An arginine on a helix of nitrogen regulatory protein P-II, from Bacillota, is the landmark of the site considered here. Around it lie acidic side chains and small hydrophobic ones, and the binder facing them is a nanobody. Every structure and binding effect below comes from computation, and none from measurement.

Target sequence: MNALFLILNETEALNSILEDFVEVGVHGATIIDSQGMGAALTMGDVPIFGGLMRVMHDNNRPYNKVIFTVIKDDRVLDAAVEVVNRHLGDMSKPGVGLMFSVPVNNVWGWTAPVNDD

Starting nanobody: QVQLAESGGGLVQPGGSLRLSCSASGGIDRFPIMGWYRQAPGKQRELVASIGKFDNPITNYADSVKGRFTISRDNVEKRVYLEMNNLKPEDTAVYYCNAMRRGVDYWGQGTQVTVSS

Folding the sequences together gives this model.
Amino acid sequence: MNALFLILNETEALNSILEDFVEVGVHGATIIDSQGMGAALTMGDVPIFGGLMRVMHDNNRPYNKVIFTVIKDDRVLDAAVEVVNRHLGDMSKPGVGLMFSVPVNNVWGWTAPVNDD
Amino acid sequence: QVQLAESGGGLVQPGGSLRLSCSASGGIDRFPIMGWYRQAPGKQRELVASIGKFDNPITNYADSVKGRFTISRDNVEKRVYLEMNNLKPEDTAVYYCNAMRRGVDYWGQGTQVTVSS
Repeated sequence: MNALFLILNETEALNSILEDFVEVGVHGATIIDSQGMGAALTMGDVPIFGGLMRVMHDNNRPYNKVIFTVIKDDRVLDAAVEVVNRHLGDMSKPGVGLMFSVPVNNVWGWTAPVNDD
Repeated sequence: QVQLAESGGGLVQPGGSLRLSCSASGGIDRFPIMGWYRQAPGKQRELVASIGKFDNPITNYADSVKGRFTISRDNVEKRVYLEMNNLKPEDTAVYYCNAMRRGVDYWGQGTQVTVSS
């Protein structure tokens, strides 16, 4: 079984991805507001020209999110990857995001899927 | 009610080939994952191959069939196929079409494949 992690820069796609996750059998995920190293480094000083408004306000500062979920069924993992690729396209392109999986040995608190009827 | 229908099973000599076909009542488009499982007498049902729904779908194969079997999904004909080449006596089993949506598995009635040595 694996944990799937998605670093999502195009945050407007979040709800559509989550809806399709449900369709493929991902019934729960954790979403964390986050900031990439590039954004953190560029927000270190106040830029001139209207740049004062770009300084260090927490509003919209994390323009990305980390979504993660534990997936027991490898078929569901593969389908979740396909969902992400459908919405985001070629993830190797700059600024799209990053997705990876991590092996999970044990999980506690996981709930099995149920019929929707 | 989901109904899956398999065809293409039968008796074949070792080294021979068969093509299994599966359709679903209402079509296959609503299933993000489809595949084939098999069950030999006295053994547990095992995954043979699985396929995703989208363009360039992710496929998975059991190690015992890799390189000999090919799964495909035809969204125009609304069918999933399993091309079985270089068949061996140990491939003898009932083969089941499988579809999965929202973590729920649906099964066909099964089709017998017999590889007679």

Numbering runs sequentially along each chain and follows no antibody scheme. At the start, that arginine, target R75, meets binder I33, Y37, S50, N98, M100 and D105. CDR2 lies along target D78, V81, E82 and R86, while CDR3 reaches target E23 and H27. Mutations are always in the binder, and each candidate is compared with the baseline, the best design so far.

## Candidate 1: R102Y

There is reason to expect that R102Y makes binding stronger. In CDR3, R102 forms a salt bridge with target E23 and a backbone hydrogen bond to target H27. Tyrosine gives these up, keeps the packing and backbone pairing with E23, and adds packing against target V22. Nearby, binder P32 gains contact with E23. An aromatic surface seems worth more here than a charge. R102Y is carried forward.

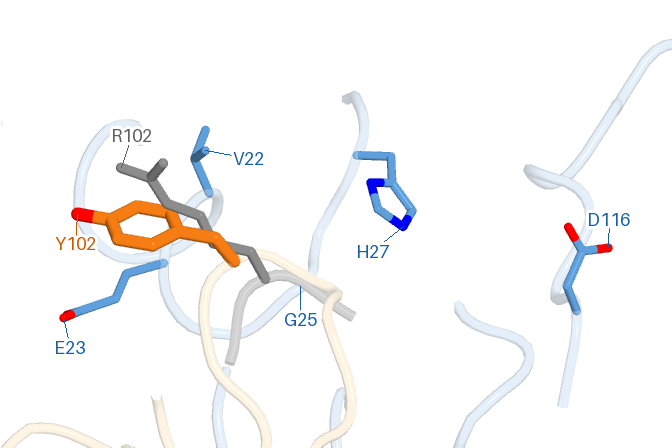
R102Y beside target V22, E23 and H27, with the old side chain gray, the new one orange and target residues blue. These views use one predicted model apiece and draw its polar contacts as dashes; a bond that most other predictions lack is treated as absent in the text.

## Candidate 2: I33L

Of the baseline and the I33L variant, the better predicted binder is the baseline, by far. I33, in CDR1, rests against target R75, V76 and A79. Leucine keeps R75 and A79 but misses V76, and a new salt bridge from binder K53 to target E23 does not compensate. Since the side chains are isomers, the position probably depends on shape as well as hydrophobicity.

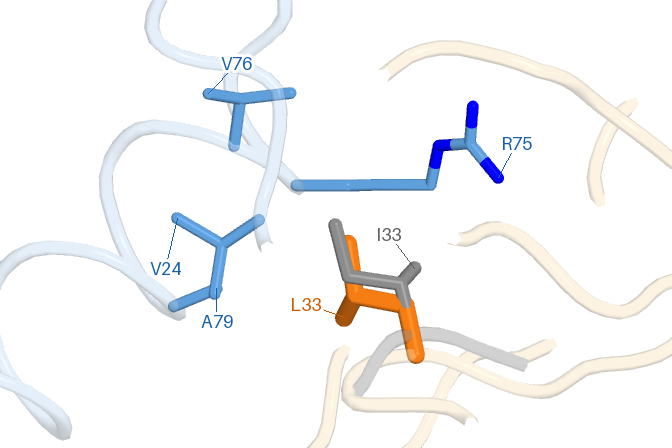
I33L among target V24, R75, V76 and A79.

## Candidate 3: I33D

The computed verdict on I33D is much worse binding. Isoleucine covers target R75, V76 and A79, whereas the aspartate variant cannot be placed reliably. An acid near R75 may look attractive, but burying it against nonpolar neighbours probably costs too much in lost hydration.

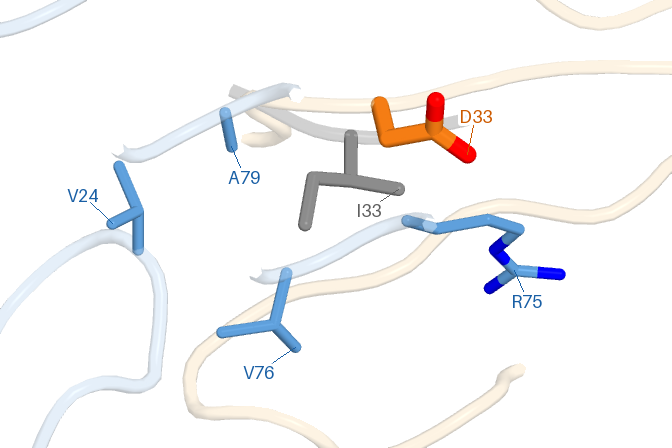
I33D with target V24, R75, V76 and A79.

## Candidate 4: R101G

Predicted affinity after R101G is sharply reduced. R101, in CDR3, forms a salt bridge with target E23, and with glycine there the model finds no dependable binding arrangement. Losing the charge pair is a likely cause, and a more flexible loop may contribute.

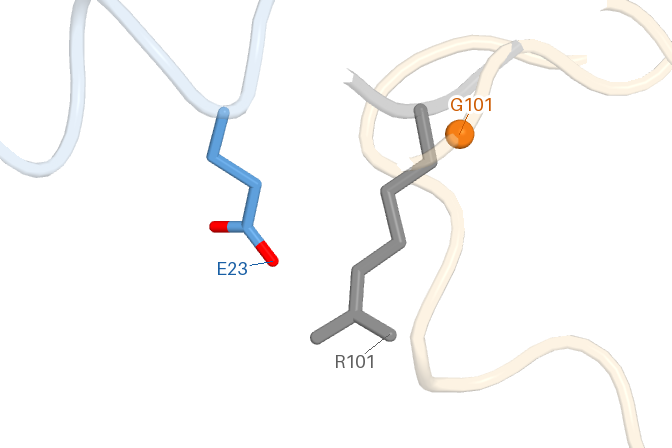
R101G near target E23, with the variant laid onto the earlier design's pose.

## Candidate 5: S50N/I58F

Against the baseline, S50N/I58F is predicted to give a better binder. Both positions are in CDR2. N50 lies against target R75, as serine does. F58 keeps isoleucine's packing with target D78 and E82 and its backbone hydrogen bond to E82, but trades target V81 for A79. Binder K53 gains a backbone hydrogen bond to E82, while binder Y37 and L47 release R75 and binder I33 leaves target V76.

The ring may fit the helix surface better, though neither mutation can be credited alone. Both join R102Y in the baseline.

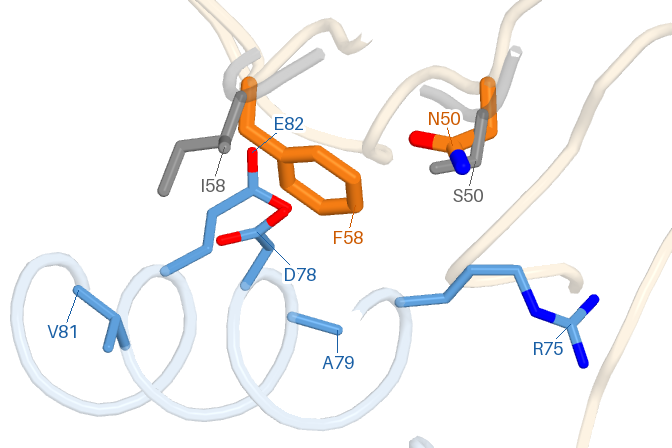
S50N/I58F beside target R75, D78, A79, V81 and E82.

## Candidate 6: R101N/D105W

The thing to know about R101N/D105W is that it greatly weakens the modelled interaction. In the baseline, CDR3 uses R101 to pair with target E23 and D105 to pair with target R75. The variant has neither charge and no trustworthy placement. Lost salt bridges are a plausible cause, but the share of each mutation is unknown.

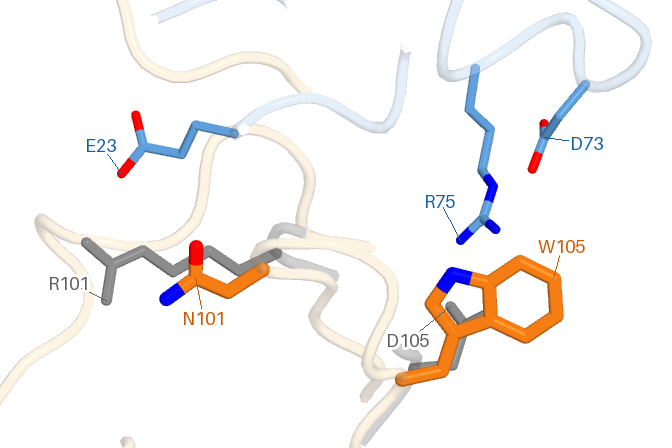
R101N/D105W near target E23, D73 and R75, overlaid on the earlier design's pose.

## Candidate 7: F58P/D105S

F58P/D105S can be expected to make binding far weaker. Proline removes the ring that covers target D78, A79 and E82, and constrains a backbone that hydrogen-bonds to E82. Serine cannot reproduce the salt bridge from D105 to target R75. No convincing complex emerges, and either change could be responsible.

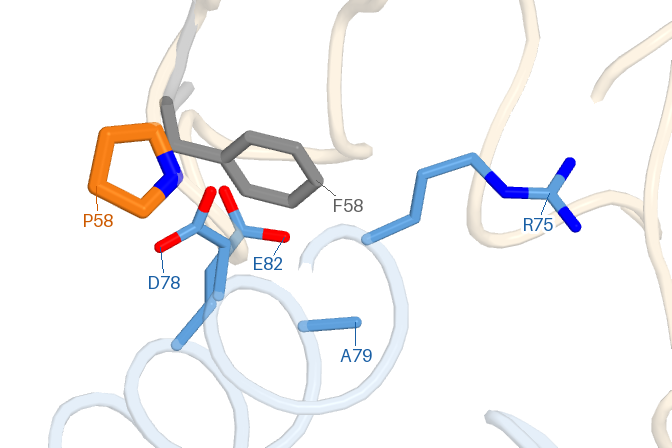
F58P near target R75, D78, A79 and E82, overlaid on the earlier design's pose.

## Candidate 8: P32F/F58L

Between the baseline and P32F/F58L, the prediction strongly prefers the baseline. There, the compact P32 of CDR1 sits against target E23 and V24, and F58 against target D78, A79 and E82. The variant's position is too uncertain to read contacts from. Crowding at 32, loss of the ring at 58, or both may be at work.

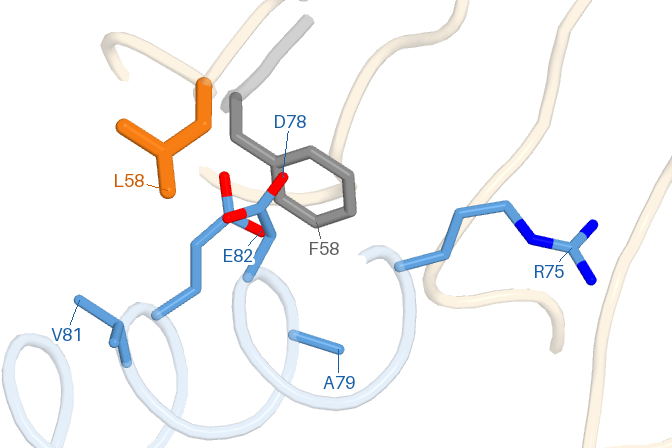
F58L with target R75, D78, A79, V81 and E82.

## Candidate 9: P57Q

For P57Q, the predicted verdict is worse binding. Proline and glutamine alike only graze target E82 from this CDR2 position, so direct contacts do not explain the result. Elsewhere, binder N60 loses its hydrogen bond to target D78, and binder M100 meets target R75. Proline may help by holding the loop in shape.

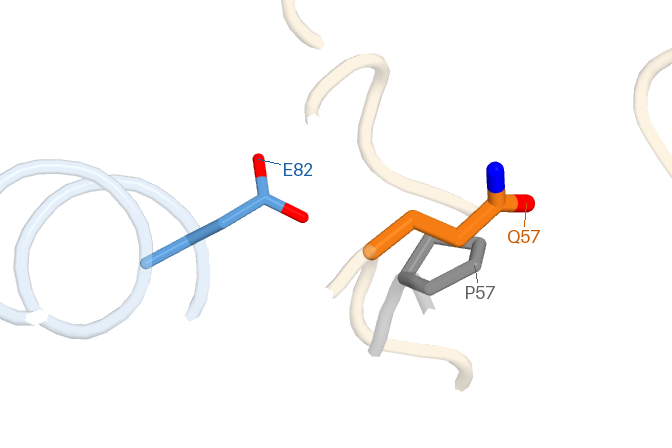
P57Q next to target E82.

## Candidate 10: G103V

After G103V, computed affinity falls steeply. G103, in CDR3, makes only glancing contact with target E23, G25 and H27, while valine presses against G25. The added contact does not account for a loss. Perhaps the loop needs glycine's small size or its unusual range of backbone angles.

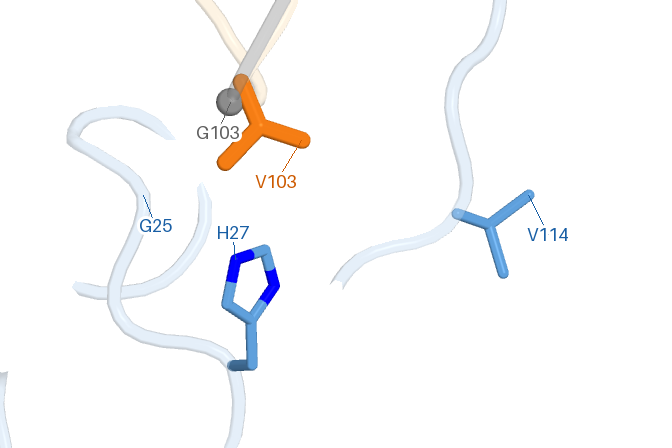
G103V beside target G25, H27 and V114.

## Candidate 11: F54L/Y102N

Relative to the baseline, F54L/Y102N is predicted to leave a much poorer binder. The nanobody shifts on the target. Position 54, in CDR2, moves from target E82 and R86 to V24. Position 102 abandons target V22 and the backbone pairing with E23 for target P113 and N115. The aromatic side chains may help hold the original register, but their roles are not separated here.

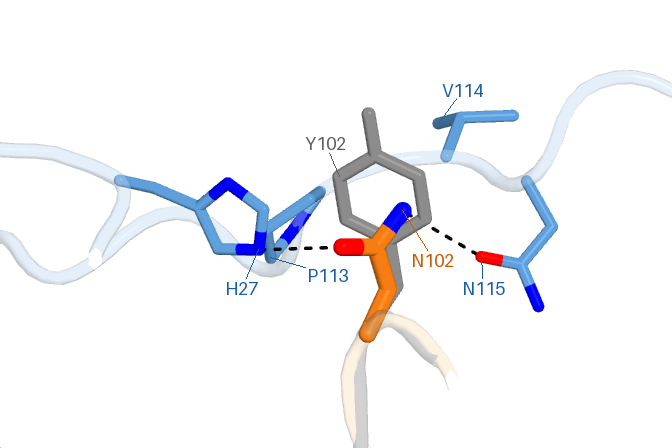
Y102N near target H27, P113, V114 and N115, with the old binder laid onto the new pose.

## Candidate 12: I33D/D105W

The main point about I33D/D105W is that it severely weakens the predicted interaction. It replaces both the hydrophobic contact of I33 with target R75 and A79 and the salt bridge of D105 with R75, and no reliable complex results. I33D already fares badly alone on an earlier baseline, so this says little about tryptophan itself.

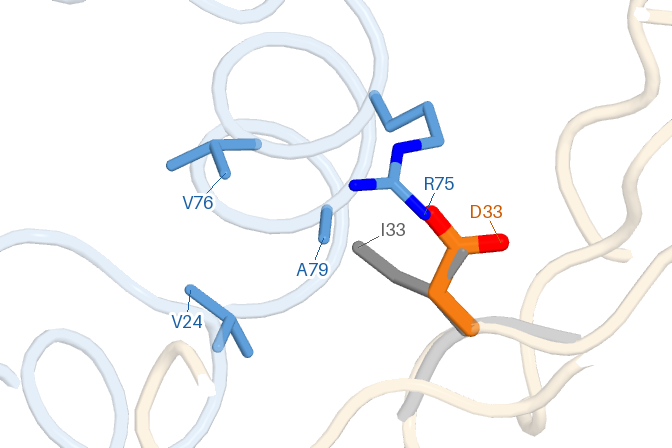
I33D near target V24, R75, V76 and A79, overlaid on the earlier design's pose.

## Candidate 13: P32Y/F54Y

There are grounds to expect that P32Y/F54Y makes binding much weaker. Y32 keeps target V24, leaves E23, and reaches target A79 and V83, with a hydrogen bond to E82. Y54 retains target R86 but loses E82. Meanwhile, binder R101 loses its packing and salt bridge with target E23. The new contacts appear to come at the expense of more valuable ones.

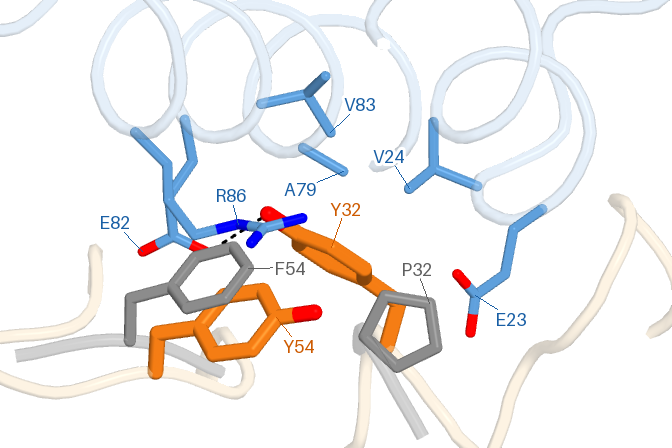
P32Y/F54Y among target E23, V24, A79, E82, V83 and R86.

## Candidate 14: Y102T

Of the baseline and Y102T, the baseline is the better binder in the model. Threonine preserves the packing and backbone pairing with target E23 but does not reach target V22. Binder P32 and R101 also stop packing against E23. As with arginine at this position, the comparison suggests that tyrosine's coverage of V22 is useful.

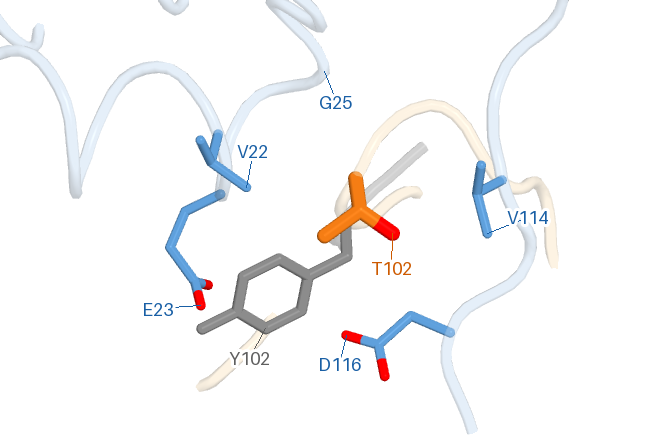
Y102T beside target V22, E23 and G25.

## Candidate 15: F54L/F58Y

The modelled verdict on F54L/F58Y is worsened binding. L54 still touches target E82 and R86, and Y58 keeps phenylalanine's contacts with target D78, A79 and E82. The visible loss is the hydrogen bond from binder N60 to target D78. The contacts do not reveal which mutation is responsible.

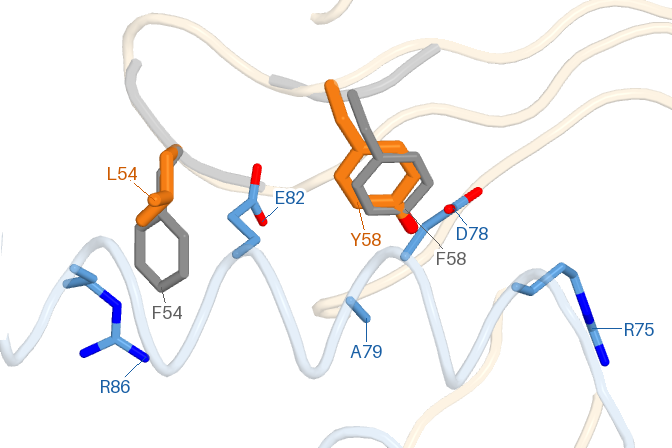
F54L/F58Y with target R75, D78, A79, E82 and R86.

## Candidate 16: F58R

Expected affinity after F58R is greatly reduced. Arginine keeps the packing and backbone hydrogen bond with target E82 but loses target D78 and A79, and it forms no salt bridge despite the nearby acids. Binder K53 also loses its bond to E82. This patch seems to suit a nonpolar ring better than a complementary charge.

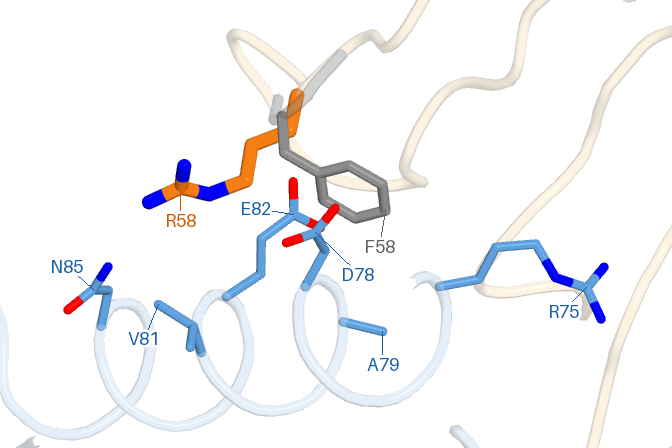
F58R beside target D78, A79, V81 and E82.

## Candidate 17: F58L

Against the baseline, F58L is predicted to yield a far poorer binder. Leucine holds target D78 and E82 but touches V81 in place of A79, much as the original isoleucine does. The hydrogen bond from binder N60 to D78 disappears. This single mutation shows that position 58 matters in the model, probably because a flat ring fits over A79.

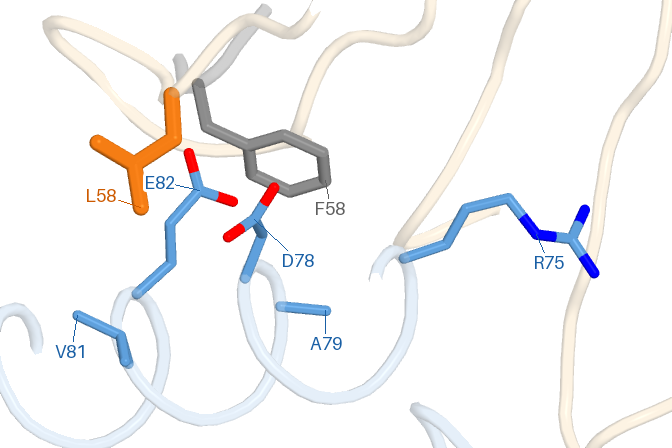
F58L among target R75, D78, A79, V81 and E82.

## Candidate 18: G103I

What matters about G103I is that it markedly weakens the computed interaction. Where glycine hardly meets the target, isoleucine contacts target G25, H27 and P113, while binder R101 loses its packing against target E23. Together with valine, this suggests that a branched side chain here strains CDR3, whatever surface it adds.

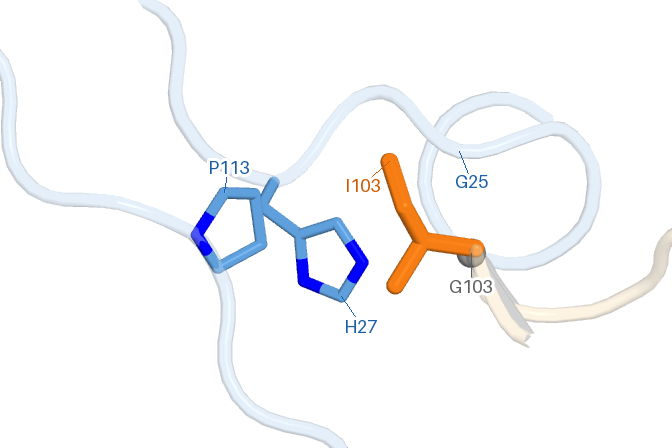
G103I next to target G25, H27 and P113.

## Candidate 19: D105A

There is reason to expect that D105A makes binding far weaker. The salt bridge to target R75 vanishes, and alanine finds no lasting contact of its own. Binder Y37 gains a hydrogen bond to R75, apparently a poor substitute. With D105 changed alone, the case for the charge pair is clearer than in the double mutants.

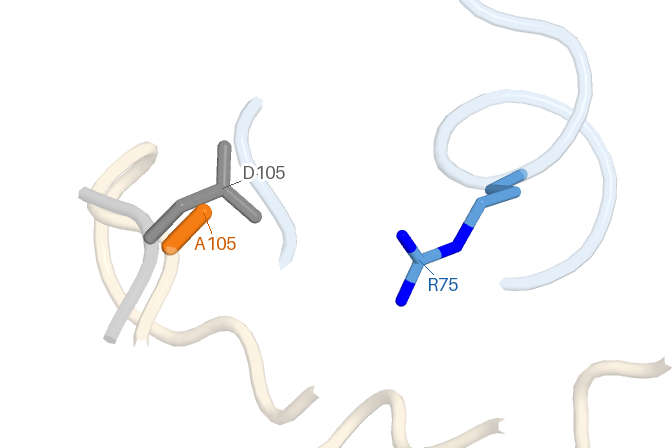
D105A facing target R75.

## The resulting design

The best design overall is candidate 5, which carries S50N/I58F/R102Y. It is predicted to bind far better than the starting nanobody, although its modelled interface is only moderately certain.

Final sequence: QVQLAESGGGLVQPGGSLRLSCSASGGIDRFPIMGWYRQAPGKQRELVANIGKFDNPFTNYADSVKGRFTISRDNVEKRVYLEMNNLKPEDTAVYYCNAMRYGVDYWGQGTQVTVSS

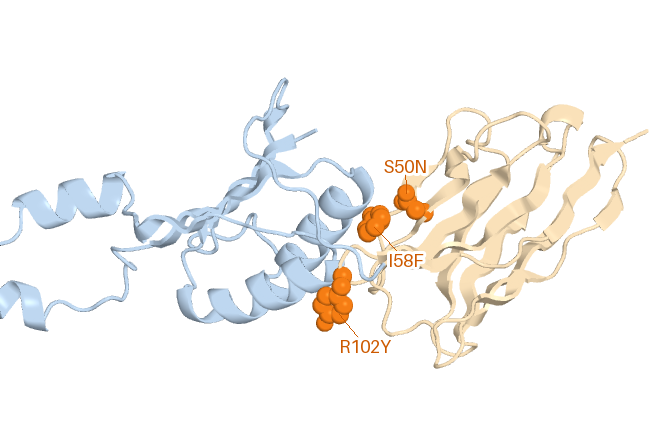
The whole final complex, with the target pale blue, the binder pale orange and the side chains that differ from the start as orange spheres.

The predictions favor a binder that answers target R75 with aspartate at 105 and target E23 with arginine at 101. Around R75 they favor isoleucine at 33, with binder N50 and N98 also in contact. Along the same helix, phenylalanine at 58 covers target D78, A79 and E82, while binder F54 meets E82 and R86 and binder N60 hydrogen-bonds to D78. Tyrosine at 102 covers target V22 while pairing its backbone with E23.

They also favor keeping binder P57 and G103, probably for loop shape, and binder P32 and F54, though the evidence for that pair comes only from double mutants. The changes to avoid, by these predictions, are removing either salt bridge, placing a charge or a leucine at 33 or 58, shrinking 102, and adding branched bulk at 103.